A binder at this site on a Bacillota nucleotidyltransferase has to cover nonpolar side chains that lie among charged groups and exposed backbone, much of it in loops. Burying the nonpolar parts is generally favorable, but any polar group that loses its water along the way needs a new partner. The binder here is a nanobody. Nothing below was measured: structures and binding effects alike are computational predictions.

Target sequence: MTITDIRDAVVQVAPAYPVLSIDLFGSFANGENTEESDVDLLVYFDEKVASLFDMSGLKLDIQEKLNTKVDVVAGPLKENSYLTINKKVRIYEA

Starting nanobody: EVQLLESGGGEVQPGGSLRLSCAASGFTFSNYVMSWYRQAPGKQREWVSTIYRRGRTGYAESVKGRFTISRDNAKNTLYLQMSSLRAEDTAVYYCAKFEGRRPYTSSSYGSWGQGTLVTVKP

Numbering runs sequentially along each chain, with no antibody scheme applied. Each mutant is compared with the parent sequence, meaning the best design up to that point, and a substitution carries forward only where I say so.

The first mutant changes Tyr104 to Asn in the binder's CDR3. The tyrosine hydrogen-bonds to target Asp46 and rests against both that residue and Lys48. As a result of the substitution, much of the predicted affinity is lost. No reliable binding pose emerges, perhaps because asparagine, though polar, lacks the ring's reach and surface.

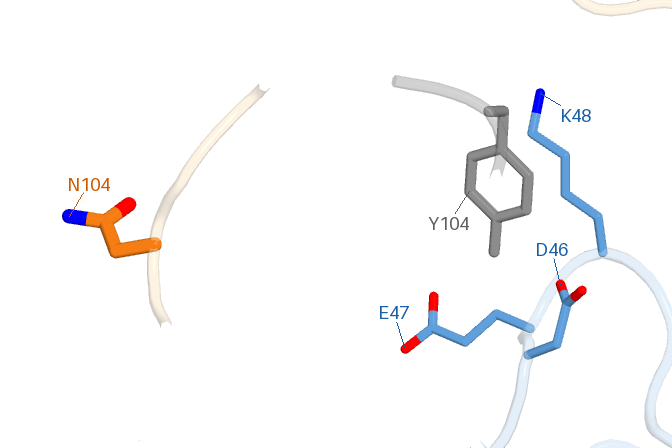
Tyr104 to Asn, with the old side chain in gray, the new one in orange, and target Asp46, Glu47 and Lys48 in blue. The close-ups each come from a single predicted structure, whose polar contacts are dashed; the text goes by what most predictions agree on, which may be fewer bonds.

In CDR2, Tyr52 to Val replaces a ring that lies against target Pro18, Leu20 and Asp46 and hydrogen-bonds to the aspartate. With valine, the binder is expected to bind far less avidly. The complex cannot be modelled with confidence, and a short, branched side chain probably cannot span those residues.

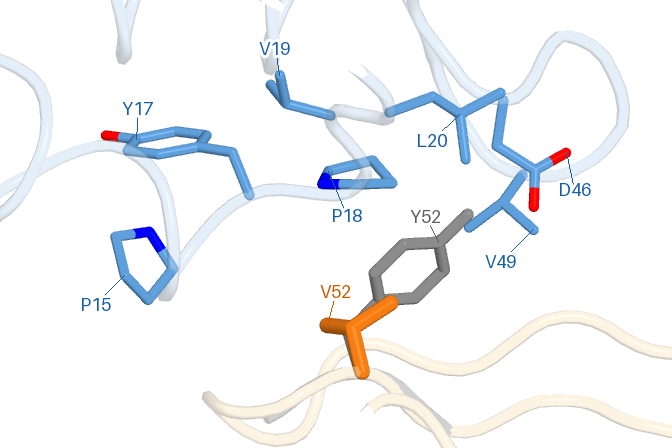
Tyr52 to Val, with target Pro18, Leu20 and Asp46 among the residues shown.

Thr57 to Val alters a CDR2 residue that only grazes target Val49. Edited this way, the binder is predicted to bind about as strongly as before. Valine makes the same marginal contact, and since the two side chains are similar in shape, the threonine hydroxyl seems to contribute little.

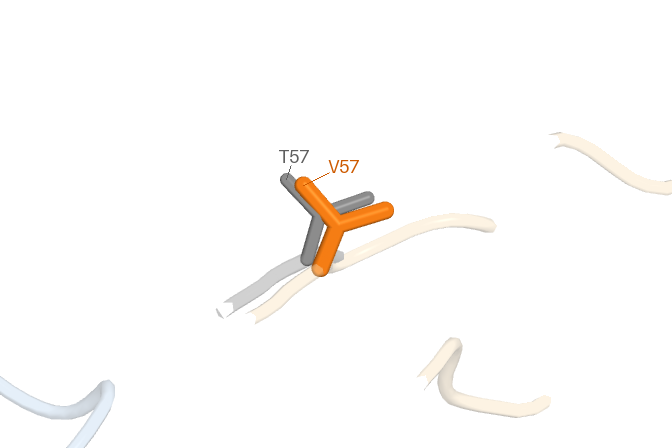
Thr57 to Val on the binder, in close-up.

Tyr104 to Ala trims the ring that meets target Asp46 and Lys48 down to a methyl group. Computed affinity drops steeply as a result. The mutant has no dependable pose, presumably because alanine supplies neither the broad packing surface nor the hydrogen bond.

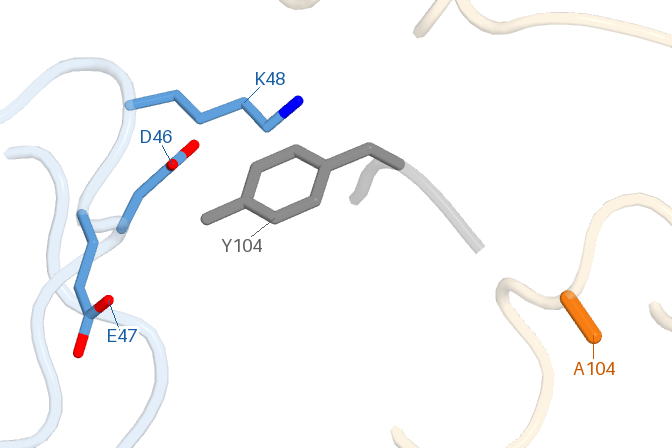
Tyr104 to Ala beside target Asp46, Glu47 and Lys48.

Arg56 to Ser changes a CDR2 residue that lies along target Pro18 and Val49, hydrogen-bonds to the Val49 backbone and forms a salt bridge with target Asp54. With serine, the binder is predicted to hold the target much less avidly. Its placement becomes uncertain. Serine is uncharged and likely too short to take over these interactions.

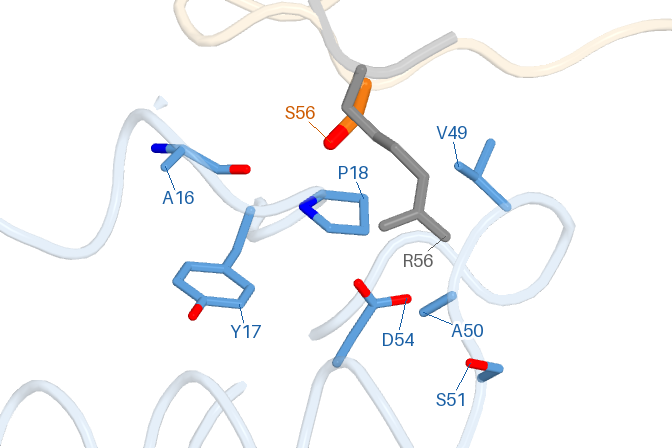
Arg56 to Ser, with target residues including Pro18, Val49 and Asp54.

Tyr104 to Gly removes the side chain facing target Asp46 and Lys48 altogether. So edited, the nanobody is expected to bind far less strongly. There is no convincing bound model, and extra loop flexibility may compound the loss of the ring.

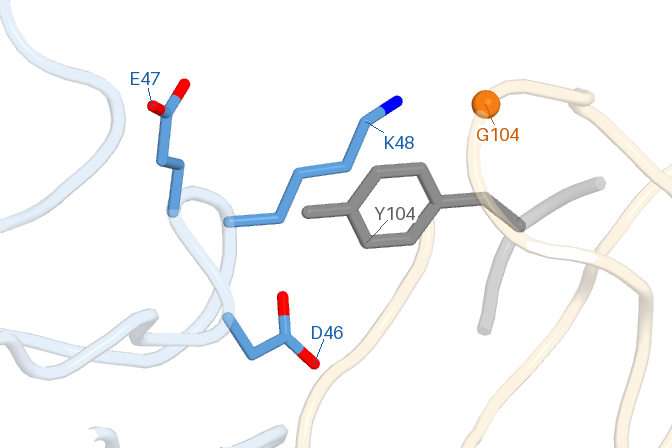
Tyr104 to Gly next to target Asp46, Glu47 and Lys48.

Thr57 to Ala shrinks the CDR2 residue that brushes target Val49. As a result, predicted affinity is gained, and this mutant becomes the parent sequence. Alanine still hardly touches Val49, but elsewhere binder Arg101 picks up a salt bridge with target Glu93. The local contacts don't explain the gain. Since valine made no real difference, one possibility is that losing the beta branch shared by threonine and valine lets the binder settle differently.

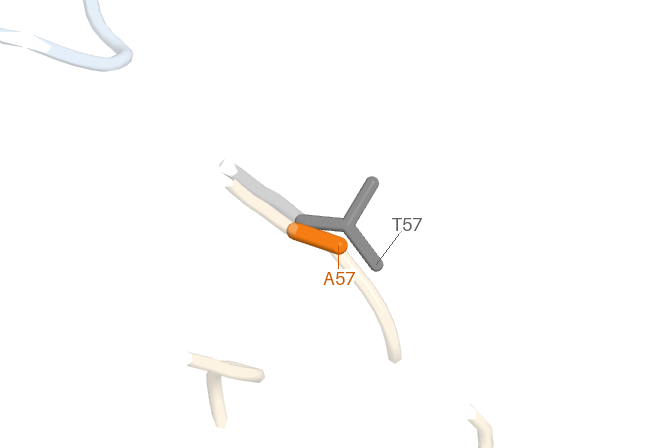
Thr57 to Ala on the binder, in close-up.

Arg101 to Gly removes the CDR3 side chain that pairs with target Glu93 and also sits near the like charge of target Arg90. With glycine, the binder is predicted to bind more avidly, so the parent sequence now carries both Ala57 and Gly101. Glycine itself just skims target Leu20. However, binder Arg102 gains a salt bridge with target Glu47, and binder Tyr104 now hydrogen-bonds to and packs against that glutamate. Relief of repulsion, a more pliable backbone, or both may let CDR3 make these contacts.

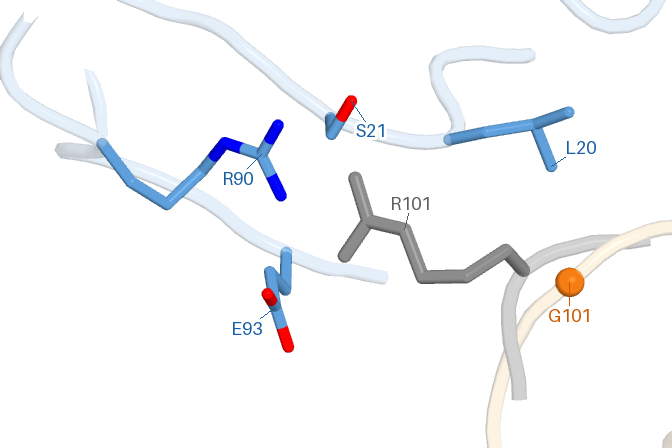
Arg101 to Gly with target Leu20, Ser21, Arg90 and Glu93.

Back in CDR2, Arg54 to Gly takes away a side chain that covers target Pro15 and Ala16 and hydrogen-bonds to the backbone of target Gln12. The result is a large loss of computed affinity. A backbone-to-backbone hydrogen bond with Pro15 survives, but the pose shifts: binder Arg53 loses its bond to the target Glu93 backbone, while binder Arg56 and Tyr104 stop packing against target Val49 and Glu47, respectively. This arginine apparently helps position the whole interface.

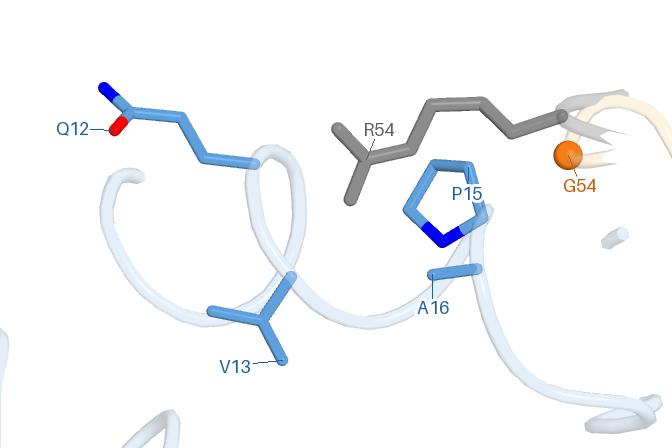
Arg54 to Gly alongside target Gln12, Val13, Pro15 and Ala16.

Tyr52 to Phe keeps the ring that contacts target Pro18 and Leu20 and deletes the hydroxyl available to target Asp46. With phenylalanine, the binder is expected to bind much less avidly. No trustworthy pose remains, which suggests that the hydrogen bond matters greatly, perhaps by compensating the carboxylate for displaced water.

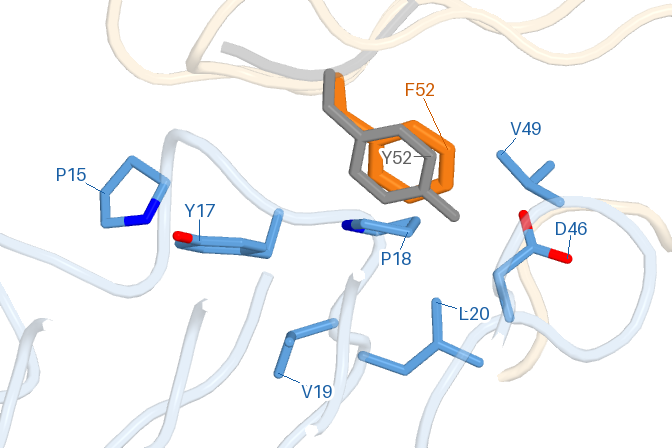
Tyr52 to Phe amid target residues including Pro18, Leu20 and Asp46.

Tyr52 to Val, now alongside Ala57 and Gly101, again replaces the residue spanning target Pro18, Leu20 and Asp46. The edited binder is predicted to bind far less strongly. It cannot be placed reliably, so the added CDR3 contacts do not appear to make up for this tyrosine.

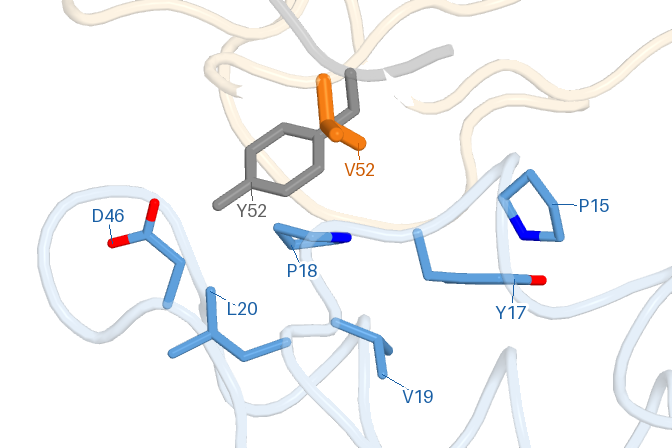
Tyr52 to Val, with target Pro15, Pro18, Leu20 and Asp46 among those drawn.

Pro103 to Leu changes a CDR3 residue that sits against target Leu20. As a result, modelled affinity falls sharply. Leucine still reaches Leu20, but binder Tyr52 no longer does, and target Glu47 loses its salt bridge with binder Arg102 and its hydrogen bond with binder Tyr104. Proline's constrained backbone probably holds the loop in a shape that suits its neighbors.

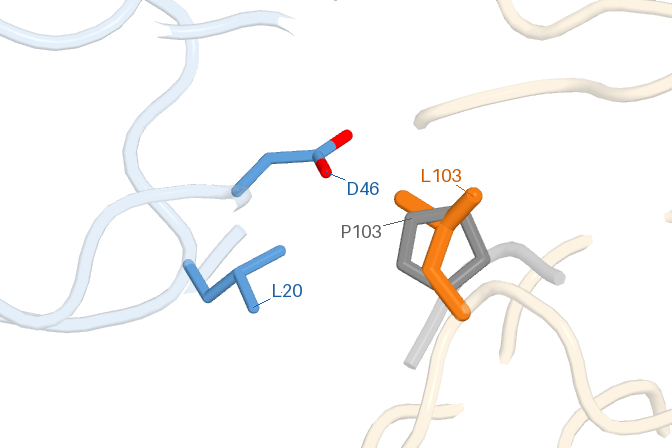
Pro103 to Leu beside target Leu20 and Asp46.

Tyr104 to Phe strips the hydroxyl from a residue that now hydrogen-bonds to target Asp46 and Glu47 and packs against both, as well as Lys48. With this substitution, binding is expected to be far less avid. The bound arrangement is unresolved. Taken with the asparagine, alanine and glycine mutants, this suggests a need for a hydrogen-bond donor held at the end of a ring.

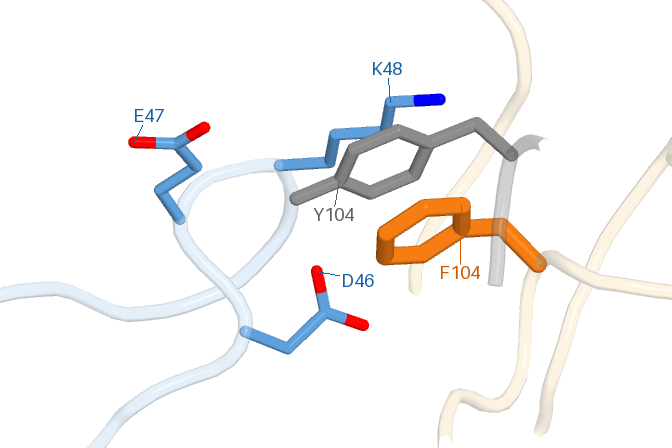
Tyr104 to Phe facing target Asp46, Glu47 and Lys48.

Pro103 to Asn puts a polar amide where proline meets target Leu20. Changed this way, the binder is predicted to bind much less strongly. No credible pose is found, plausibly because asparagine gives up both the backbone constraint and the nonpolar surface.

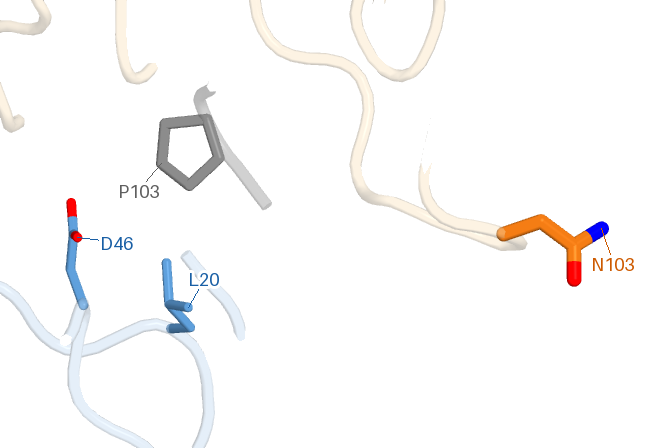
Pro103 to Asn near target Leu20 and Asp46.

Gly58 to Asn adds a side chain at a CDR2 position in faint contact with target Val49. A great deal of predicted affinity is lost as a result. Without a dependable model of the complex, the contacts cannot say why, though crowding or a backbone conformation that favors glycine would fit.

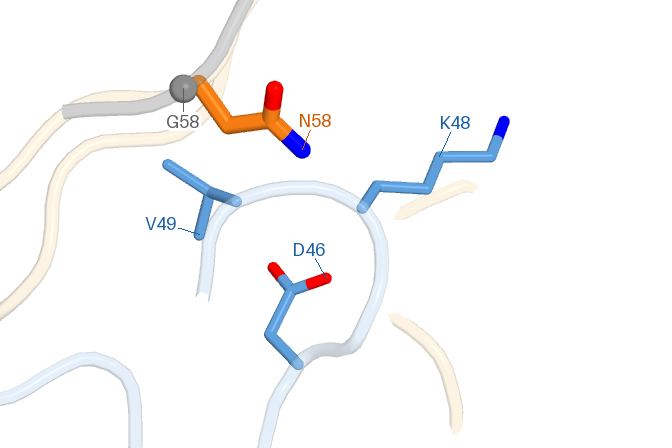
Gly58 to Asn with target Asp46, Lys48 and Val49.

Arg56 to Leu puts a hydrocarbon in place of the side chain that engages target Pro18, Val49 and Asp54. With leucine, the binder is expected to bind far less avidly. Its position is poorly defined. Leucine might suit the proline and valine, but it offers no hydrogen bond or charge.

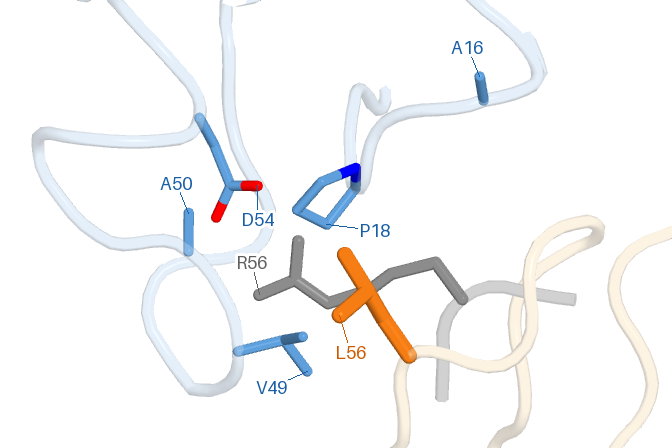
Arg56 to Leu, with target residues including Pro18, Val49 and Asp54.

Pro103 to Gly exchanges the rigid ring next to target Leu20 for the most flexible residue. This binder is predicted to bind much less strongly. It has no well-defined pose, consistent with proline shaping CDR3 as well as touching the target.

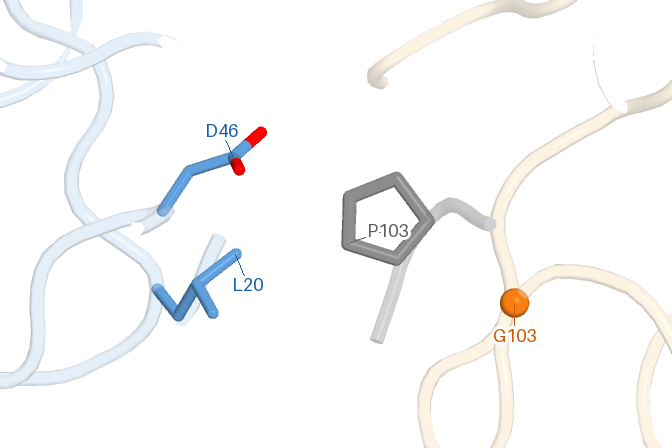
Pro103 to Gly alongside target Leu20 and Asp46.

Gly58 to Thr introduces a beta-branched side chain where glycine skims target Val49. Computed affinity falls a long way as a result. Again the complex is uncertain, and two differently shaped replacements faring so poorly suggest little tolerance for added bulk.

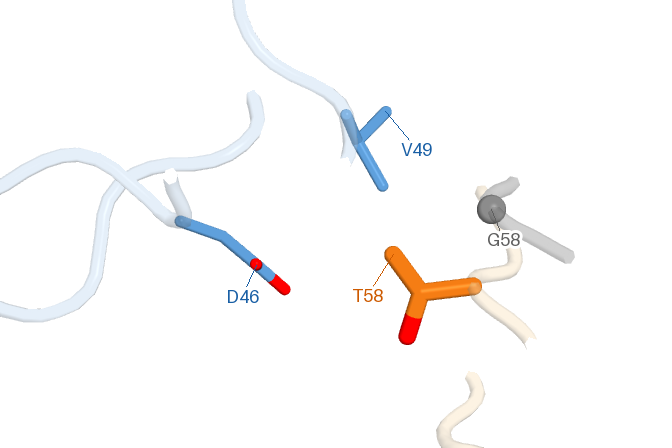
Gly58 to Thr next to target Asp46 and Val49.

Arg56 to Lys retains the positive charge of the residue that contacts target Pro18, Val49 and Asp54. With lysine, the binder is predicted to bind far less avidly. The packing and salt bridge persist, but the hydrogen bond to the Val49 backbone is gone, and binder Tyr104 loses its hold on target Glu47. Charge alone seems insufficient, probably because arginine's broad guanidinium can serve the backbone and the carboxylate at once.

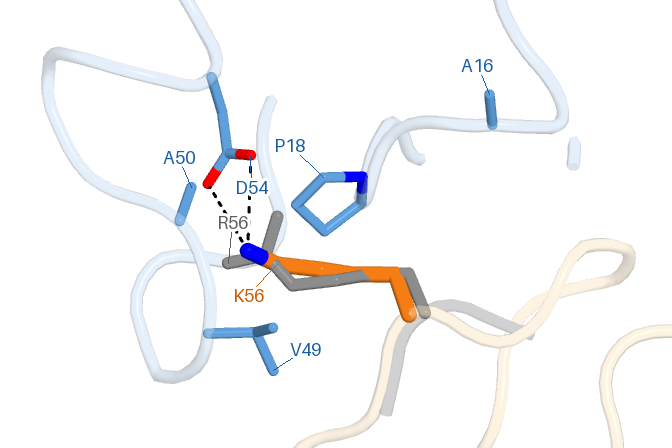
Arg56 to Lys among target Ala16, Pro18, Val49, Ala50 and Asp54.

The best design overall combines Thr57 to Ala with Arg101 to Gly. It is predicted to bind far better than the starting nanobody, although confidence in its modelled interface is only moderate.

Final sequence: EVQLLESGGGEVQPGGSLRLSCAASGFTFSNYVMSWYRQAPGKQREWVSTIYRRGRAGYAESVKGRFTISRDNAKNTLYLQMSSLRAEDTAVYYCAKFEGGRPYTSSSYGSWGQGTLVTVKP

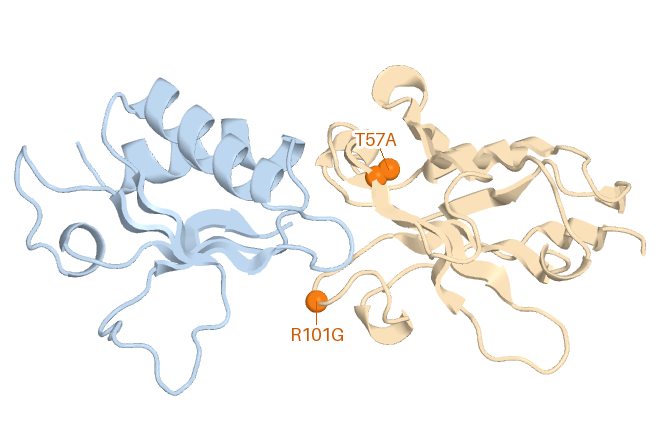
The whole final complex, with the target in pale blue, the binder in pale orange and the substituted positions as orange spheres.

For this target, the predictions favor side chains that pack and hydrogen-bond at the same time. That means tyrosines at binder positions 52 and 104, both bonding to target Asp46, with the latter also reaching Glu47. It also means arginine at binder position 54, against the target's helical Gln12, Pro15 and Ala16, and at 56, linking the target's Val49 backbone and Asp54. Binder Trp47, Arg53 and Arg102 make modelled contacts too, but no mutant tests them.

Around these contacts, the predictions favor a binder with proline at 103, glycine at 58 and 101, and alanine at 57, probably in large part for the loop shapes they allow. They argue against removing either tyrosine hydroxyl, dropping the side chain at 54, adding bulk at 58, leaving an arginine at 101 near target Arg90, or treating lysine as a stand-in for arginine at 56.